# A Nanobody for the KH-like Domain of Der

The surface covered by this nanobody ran from a helix across a strand and into the neighbouring loops, mixing hydrophobic side chains with polar and positively charged ones. It belonged to the KH-like domain of the GTPase Der from Chlamydia felis. Every structure and binding effect described here was inferred by computation, and none was measured.

The target sequence: RKVPTPVVNKTLASALQKHHPQVINGRRLRIYYAIHKTATPFQFLLFINAKSLLTKHYECYLKNTLKTSFNLYGIPFDLEIKEKA

The starting nanobody: QLQLVESGGGLVQAGGSLRLSCTASGRLLAAGWFRQGPGKEREFVASINLLTGSTYYADSVKGRFTISRDNAKNTLYLQMNSLKSEDTAVYYCAKARFVDLLSPLDDESDYDVWGKGTRVTVSS

This is the structural model for those sequences.
């Protein structure tokens, strides 16, 4: 099962609008885009401006959003974070 | 260096339609249209995230204007329907600095390459 890239990103855009990330040291987390990298194991890849701006609480929020939106209950999945240099 | 060239501007009667084109000399990840009316500051019209297909519109043009892209070409379009006299402006195509899922890309500071503009005049 593969989630199309536009679907992943629309889901995340909605989550960001519902609950904005906190400003940390005058900077806001920017999420550039995400992809569904693999289905076995189920893995998403998220490209952001800086890992220091992604709190554990906010990462959990994003993971929960993906879990609920794509019906991944009881399925191990991973969210890999990459900084866009 | 990336270049943007707008075309399709002209004189049109109120209630009419016009389609603007913007041809890019290189690859775009996100883009938008802005306009500047006589004696006014430049204002946001529409944006498109070319990675997701998501679009965003200023309230003043929602339902009347449509931003789109020709997948076969590096060309953006702005279809303008039900035109009003307040739509009279120079319309600018612009390339976004980056793609950001939270931002509707509705601020001039989101953009780093601008076209020269094409004039649209809506007469009564």
């Amino acid at each position: 099962r593969k989630v199309p890239t536009p679907v992943v990103n629309k889901t995340l855009a909605s989550a960001l609008q519902k609950h904005h990330p906190q400003v940390i040291n005058g900077r806001r987390l920017r999420i550039y885009y995400a992809i569904h990298k693999t289905a076995t194991p189920f893995q998403f890849l998220l490209f952001i401006n800086a890992k220091s701006l992604l709190t554990k609480h906010y990462e959990c929020y994003l993971k929960n959003t993906l879990k609920t939106s794509f019906n991944l209950y009881g399925i191990p999945f991973d969210l890999e974070i990459k900084e866009k240099a | 260096q990336l270049q943007l060239v707008e075309s399709g501007g002209g004189l049109v009667q109120a209630g009419g339609s016009l389609r603007l084109s913007c041809t890019a000399s290189g690859r775009l990840l996100a883009a938008g249209w802005f306009r500047q009316g006589p004696g006014k500051e430049r204002e946001f019209v529409a944006s498109i995230n070319l990675l997701t297909g998501s679009t965003y519109y200023a309230d003043s043009v929602k339902g009347r204007f449509t931003i789109s892209r020709d997948n076969a070409k590096n060309t953006l379009y702005l279809q303008m329907n039900s035109l009003k006299s307040e739509d009279t402006a120079v319309y600018y195509c612009a390339k976004a600095r980056f793609v950001d899922l939270l931002s509707p890309l509705d601020d001039e500071s989101d953009y780093d390459v601008w076209g020269k503009g094409t004039r649209v005049t809506v007469s009564s």

Numbering is sequential along each chain and follows no antibody scheme. At the outset, binder L51 lay against target Y33, binder T52 against target N9, and binder F98 against target R30 and Y32. Binder D100 formed salt bridges with target R28 and R30. Binder L101 touched target N9, A13 and I31, sharing a backbone-to-backbone hydrogen bond with I31, while binder L102 met target L16, Q17, H20 and R28.

Each trial mutated the best binder so far, the incumbent.

## Trial 1: F98Y and L102I

Introducing F98Y and L102I gave no real shift in predicted binding. The tyrosine kept its ring on target Y32 and hydrogen-bonded to R30. The isoleucine still reached target L16, Q17 and R28, but lost H20 and the backbone hydrogen bond to Q17. Gain and loss may have cancelled, and the starting design remained the incumbent.

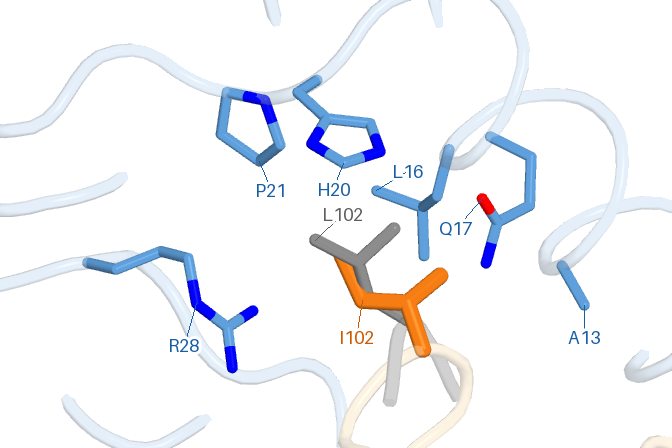
L102I is shown near target L16, Q17, H20 and R28, with the old side chain gray, the new one orange and target residues blue. Each close-up shows one of several predicted models, with close polar atoms joined by dashes; the text counts only contacts that most of the models share.

## Trial 2: V99L and L101F

In the predictions, V99L with L101F appeared to compromise binding. Binder L99 settled on target Y32, which valine had only grazed. The phenylalanine reached target L12 and L16 and made a backbone hydrogen bond to Q17, but the backbone pairing with I31 disappeared. Perhaps the bulky ring displaced the binder's loop, though neither mutation was tested alone. Both were dropped.

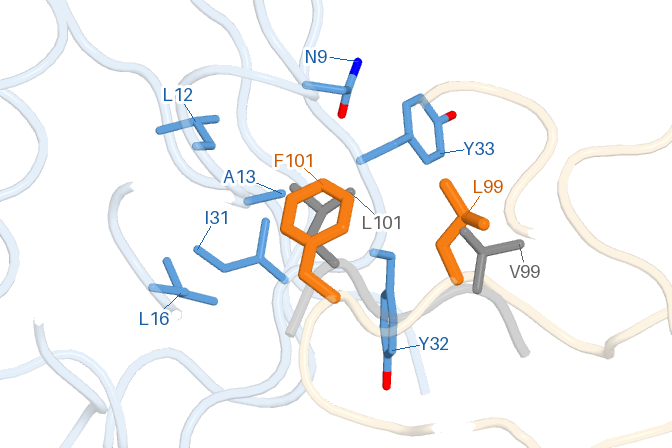
L101F and V99L are shown with target L12, L16, I31 and Y32.

## Trial 3: L102F and P104G

Our calculations indicated that L102F with P104G strongly disfavored complex formation. Binder L102 had nestled between the target's helix and loops, while P104 had no stable partner. The variant could not be placed reliably on the target, so no new contacts could explain the result. The incumbent stayed.

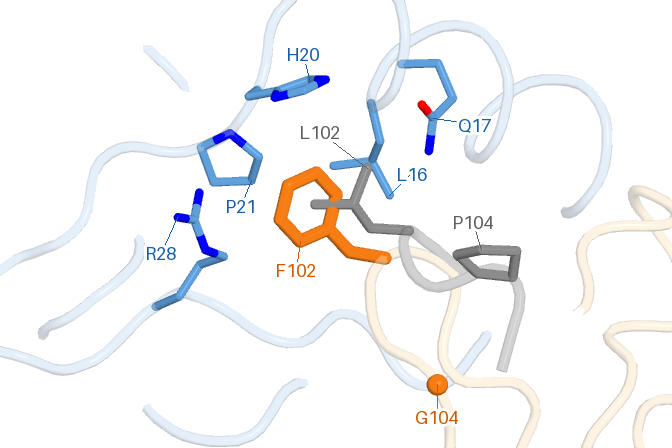
L102F and P104G are shown with target L16, Q17, H20, P21 and R28.

## Trial 4: L51I and L101V

With L51I and L101V, modelled affinity probably sank below the incumbent's. The original leucines had covered target Y33 and the patch around N9, A13 and I31, but the variant's position was uncertain. Both replacements branch close to the backbone, and valine is shorter, so lost reach was one possible cause. Neither was kept.

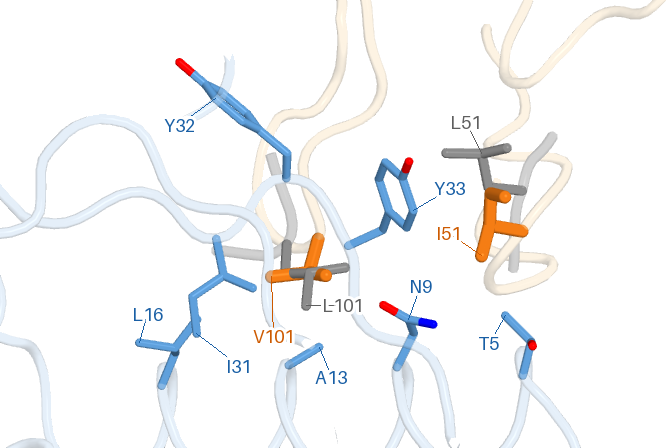
L101V and L51I are shown with target N9, A13, I31 and Y33.

## Trial 5: L102Y

L102Y rendered the binder less potent in predicted binding. It put a large aromatic ring where leucine had met target L16, Q17, H20 and R28. No dependable arrangement of the complex emerged, leaving the cause open, and the starting design stood.

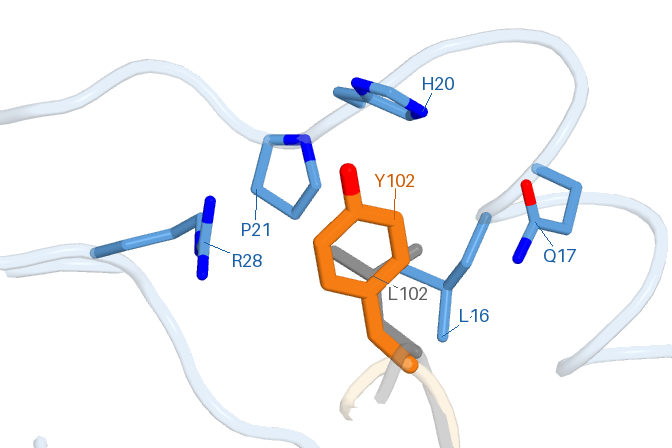
L102Y is shown among target L16, Q17, H20, P21 and R28.

## Trial 6: L102Y and S103R

Introducing L102Y together with S103R gave an improvement in predicted binding, and the pair entered the incumbent. The tyrosine kept leucine's partners, extended to target P21 and hydrogen-bonded to H20. Binder V99 came onto target Y32 and Y33, while binder D100 lost its salt bridge to target R28.

Since tyrosine alone had fared worse, S103R made the difference in this background. Its contacts did not explain why: serine had no lasting partner, and arginine sat near target R30, where like charges should repel.

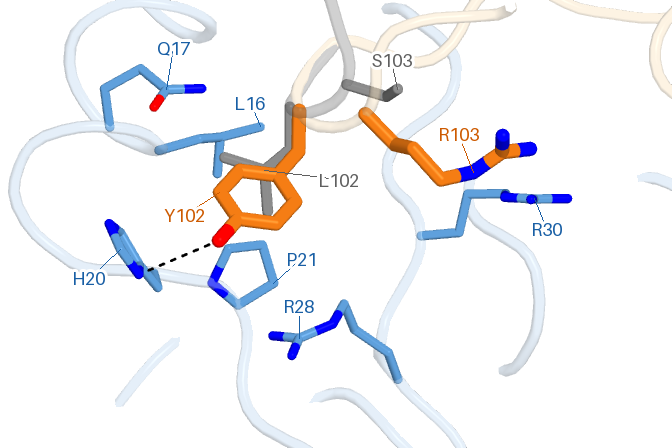
L102Y and S103R are shown with target Q17, H20, P21, R28 and R30.

## Trial 7: V99I

In the modelling, V99I appeared to be neutral. Isoleucine lay on target Y32 and Y33 just as valine had, while binder L51 moved from target Y33 to T5. An extra carbon on a similarly branched side chain seemed to offer little, and valine stayed.

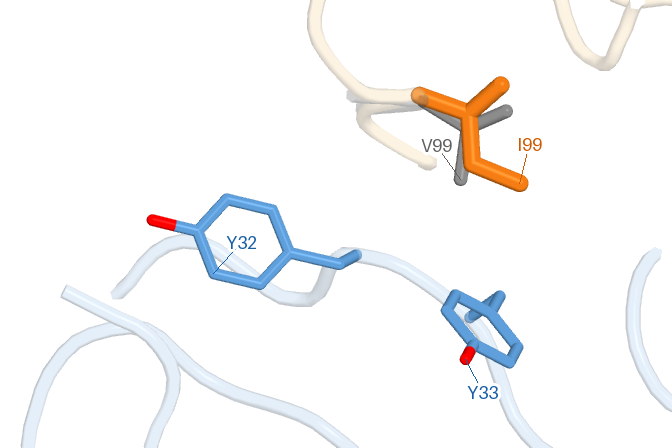
V99I is shown beside target Y32 and Y33.

## Trial 8: V99P

Our calculations indicated that V99P strongly favored complex formation, and this variant became the incumbent. Proline kept target Y33 but left Y32. Around it, binder F98 gained target K84 and A85, and binder L101 gained target L12, although binder D100 lost its salt bridge to target R30.

Proline's ring restricts the backbone. Because the residue itself touched less of the target than before, the benefit plausibly came from holding the loop in a shape that suited its neighbours.

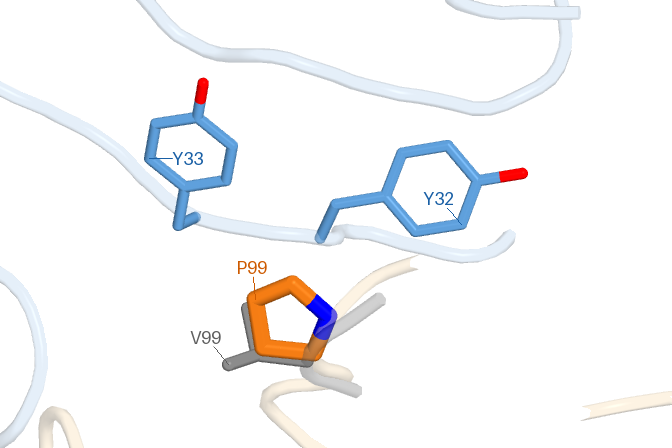
V99P is shown beside target Y32 and Y33.

## Trial 9: T52I and P104G

With T52I and P104G, computed affinity probably rose above the incumbent's, and both were carried forward. Isoleucine touched target N9 and K10, as threonine had, and may have better suited the hydrocarbon portion of the lysine. Neither proline nor glycine at binder position 104 held onto the target.

Elsewhere, binder D100 regained its salt bridge to target R30, and binder Y102 its backbone hydrogen bond to target Q17. Glycine may have let the loop relax, but the credit could not be divided between the mutations.

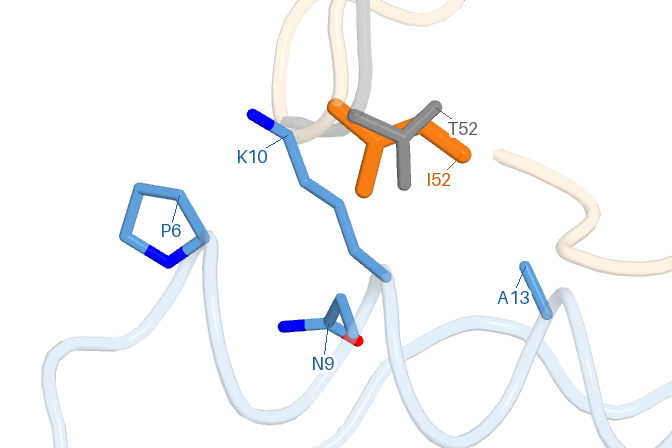
T52I is shown with target P6, N9, K10 and A13.

## Trial 10: L101Y

L101Y rendered the binder far less potent in predicted binding and was discarded. Leucine had fitted among target N9, L12, A13, I31 and Y33, with its backbone bonded to I31. The tyrosine variant had no trustworthy placement. Together with the earlier phenylalanine and valine variants, this suggested a site matched to leucine's size and shape.

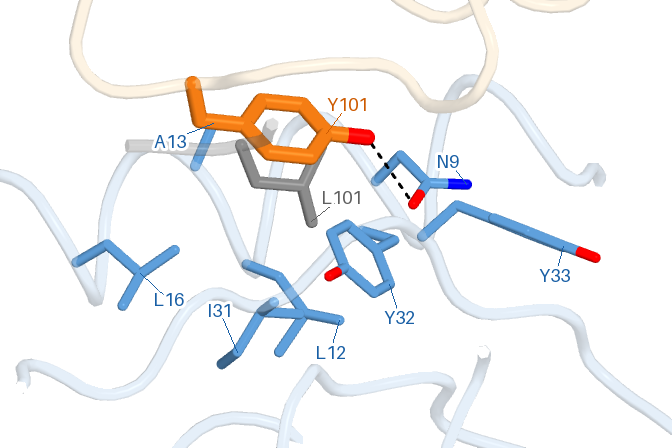
L101Y is shown among target N9, L12, A13, I31 and Y33.

## Trial 11: F98W

By the calculations, F98W appeared to leave binding unchanged. Tryptophan retained target Y32 and K84, added Y33 and hydrogen-bonded to the backbone of A85. There seemed to be room for a larger ring, but the added contacts brought no clear advantage, so phenylalanine remained.

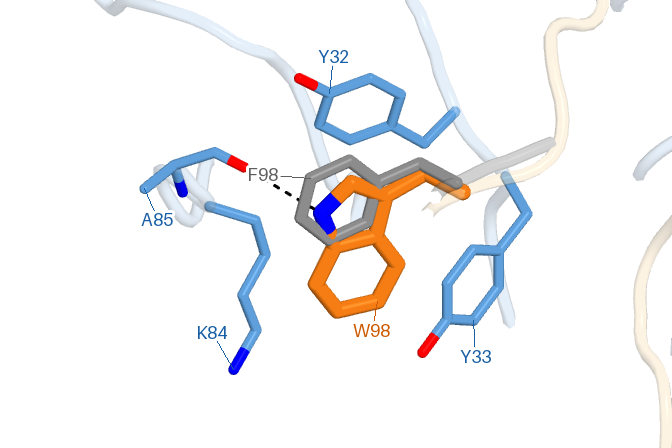
F98W is shown with target Y32, Y33, K84 and A85.

## Trial 12: F98R and D100E

Our calculations indicated that F98R with D100E strongly disfavored complex formation, and neither was kept. The local contacts gave little warning: arginine kept target Y32 and K84 and bonded to the backbone of A85, while glutamate formed salt bridges to target R28 as well as R30.

However, binder Y102 lost its packing against target Q17 and its hydrogen bond to H20, and binder L51 left target Y33. Those rearrangements, or the new positive charge beside target K84, may have outweighed the gains.

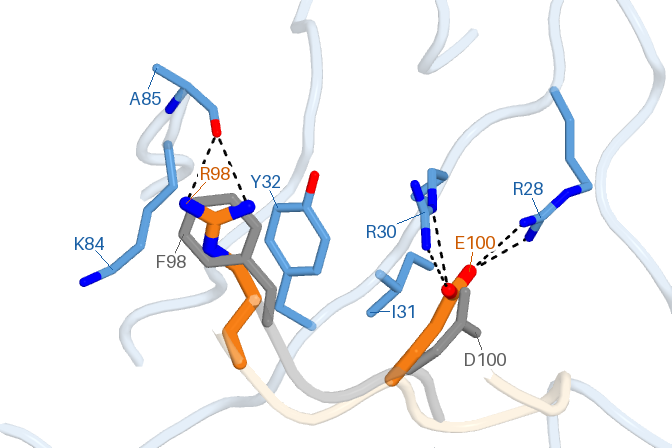
F98R and D100E are shown with target R28, R30, Y32, K84 and A85.

## Trial 13: I52T and P99V

With I52T and P99V, predicted affinity probably sank far below that of the incumbent, which stayed in place. Threonine still touched target N9 and K10, and valine regained target Y32. Yet binder L51 lost target Y33, binder F98 lost target K84, and binder L101 lost target L12. This fitted the idea that proline organized its neighbours, although the threonine could have shared the blame.

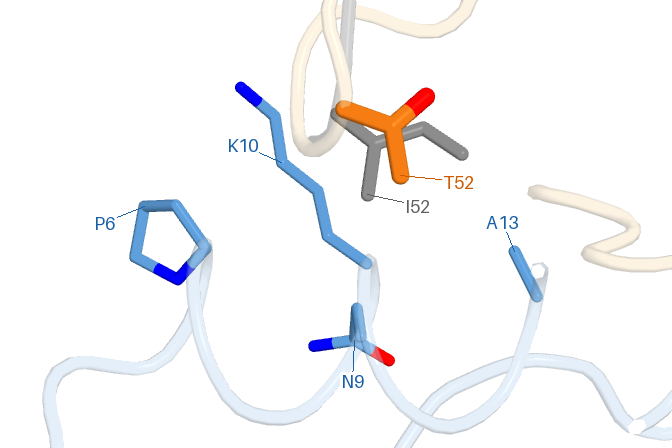
I52T is shown with target P6, N9, K10 and A13.

## Trial 14: F98M and L105D

F98M with L105D rendered the binder less potent in modelled binding. Methionine kept target Y32 and K84 and added Y33, and aspartate formed a salt bridge with target R30, which leucine had only brushed. These contacts did not account for the decline. Losing a rigid ring or stripping water from a new charge might have been costly, and the pair was dropped.

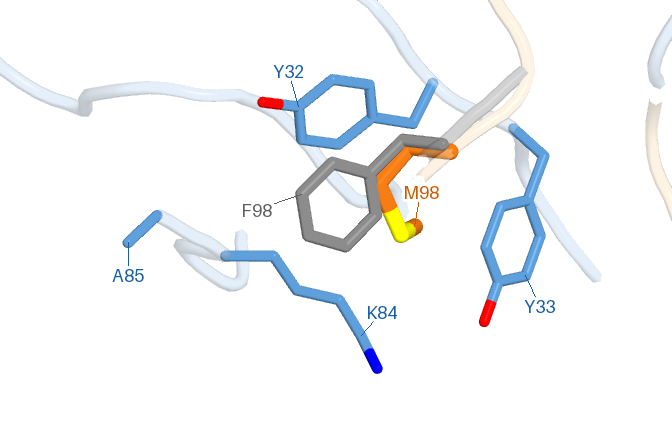
F98M is shown with target Y32, Y33, K84 and A85.

## Trial 15: L51T

Introducing L51T gave no appreciable shift in predicted binding. The smaller, polar threonine lay against target N9 instead of Y33, suggesting that leucine's contact with that ring was replaceable. The incumbent kept its leucine.

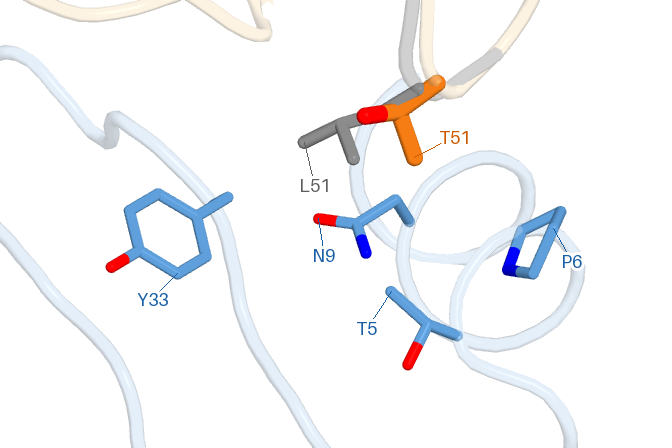
L51T is shown with target T5, P6, N9 and Y33.

## Trial 16: R103S

In the predictions, R103S appeared to be neutral, and arginine stayed. Serine removed the like charge near target R30 and scarcely reached that residue, while binder Y102 lost its backbone hydrogen bond to target Q17. These effects may have balanced, or the mutations adopted since trial 6 may have made arginine dispensable.

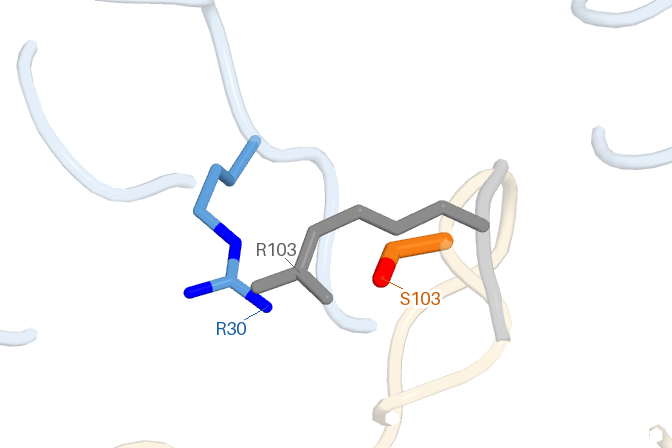
R103S is shown beside target R30.

## The final design

The best design overall came from trial 9. It carried T52I, V99P, L102Y, S103R and P104G, and its predicted binding was far better than the starting nanobody's, with a confidently modelled interface.

Its sequence: QLQLVESGGGLVQAGGSLRLSCTASGRLLAAGWFRQGPGKEREFVASINLLIGSTYYADSVKGRFTISRDNAKNTLYLQMNSLKSEDTAVYYCAKARFPDLYRGLDDESDYDVWGKGTRVTVSS

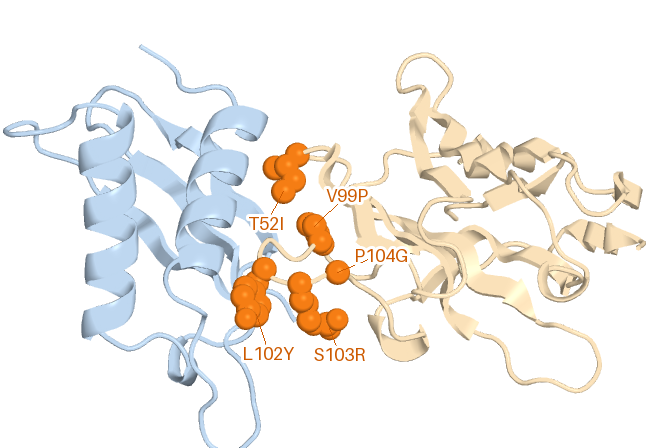
The whole final complex is shown with the target pale blue, the binder pale orange and the side chains that differ from the start as orange spheres.

## What this target wanted

The predictions favored an interface carried by binder positions 98 to 102. At its centre they favored leucine at 101, fitted between the target's helix and I31 with the backbone hydrogen bond intact. Proline at 99, against target Y33, gave the clearest gain from a single mutation, probably through loop shape. Tyrosine at 102 reached target H20 and P21, but depended on context: it first succeeded alongside R103, which later seemed optional.

Around that core, the predictions favored an aromatic ring at binder position 98 against target Y32, and isoleucine at 52 together with glycine at 104. Binder D100 and D110 paired with target R30 in the final model, and position 51 accepted leucine or threonine.

The predictions argued against aromatic rings at 101 and against returning 52 and 99 to their original residues. Valine at 101, phenylalanine at 102 and non-aromatic residues at 98 also fared poorly, though each was tried only in a pair. Both variants that added a salt bridge through a new acidic side chain fell behind, so the predictions favored preserving the fit of the whole loop over simply adding contacts.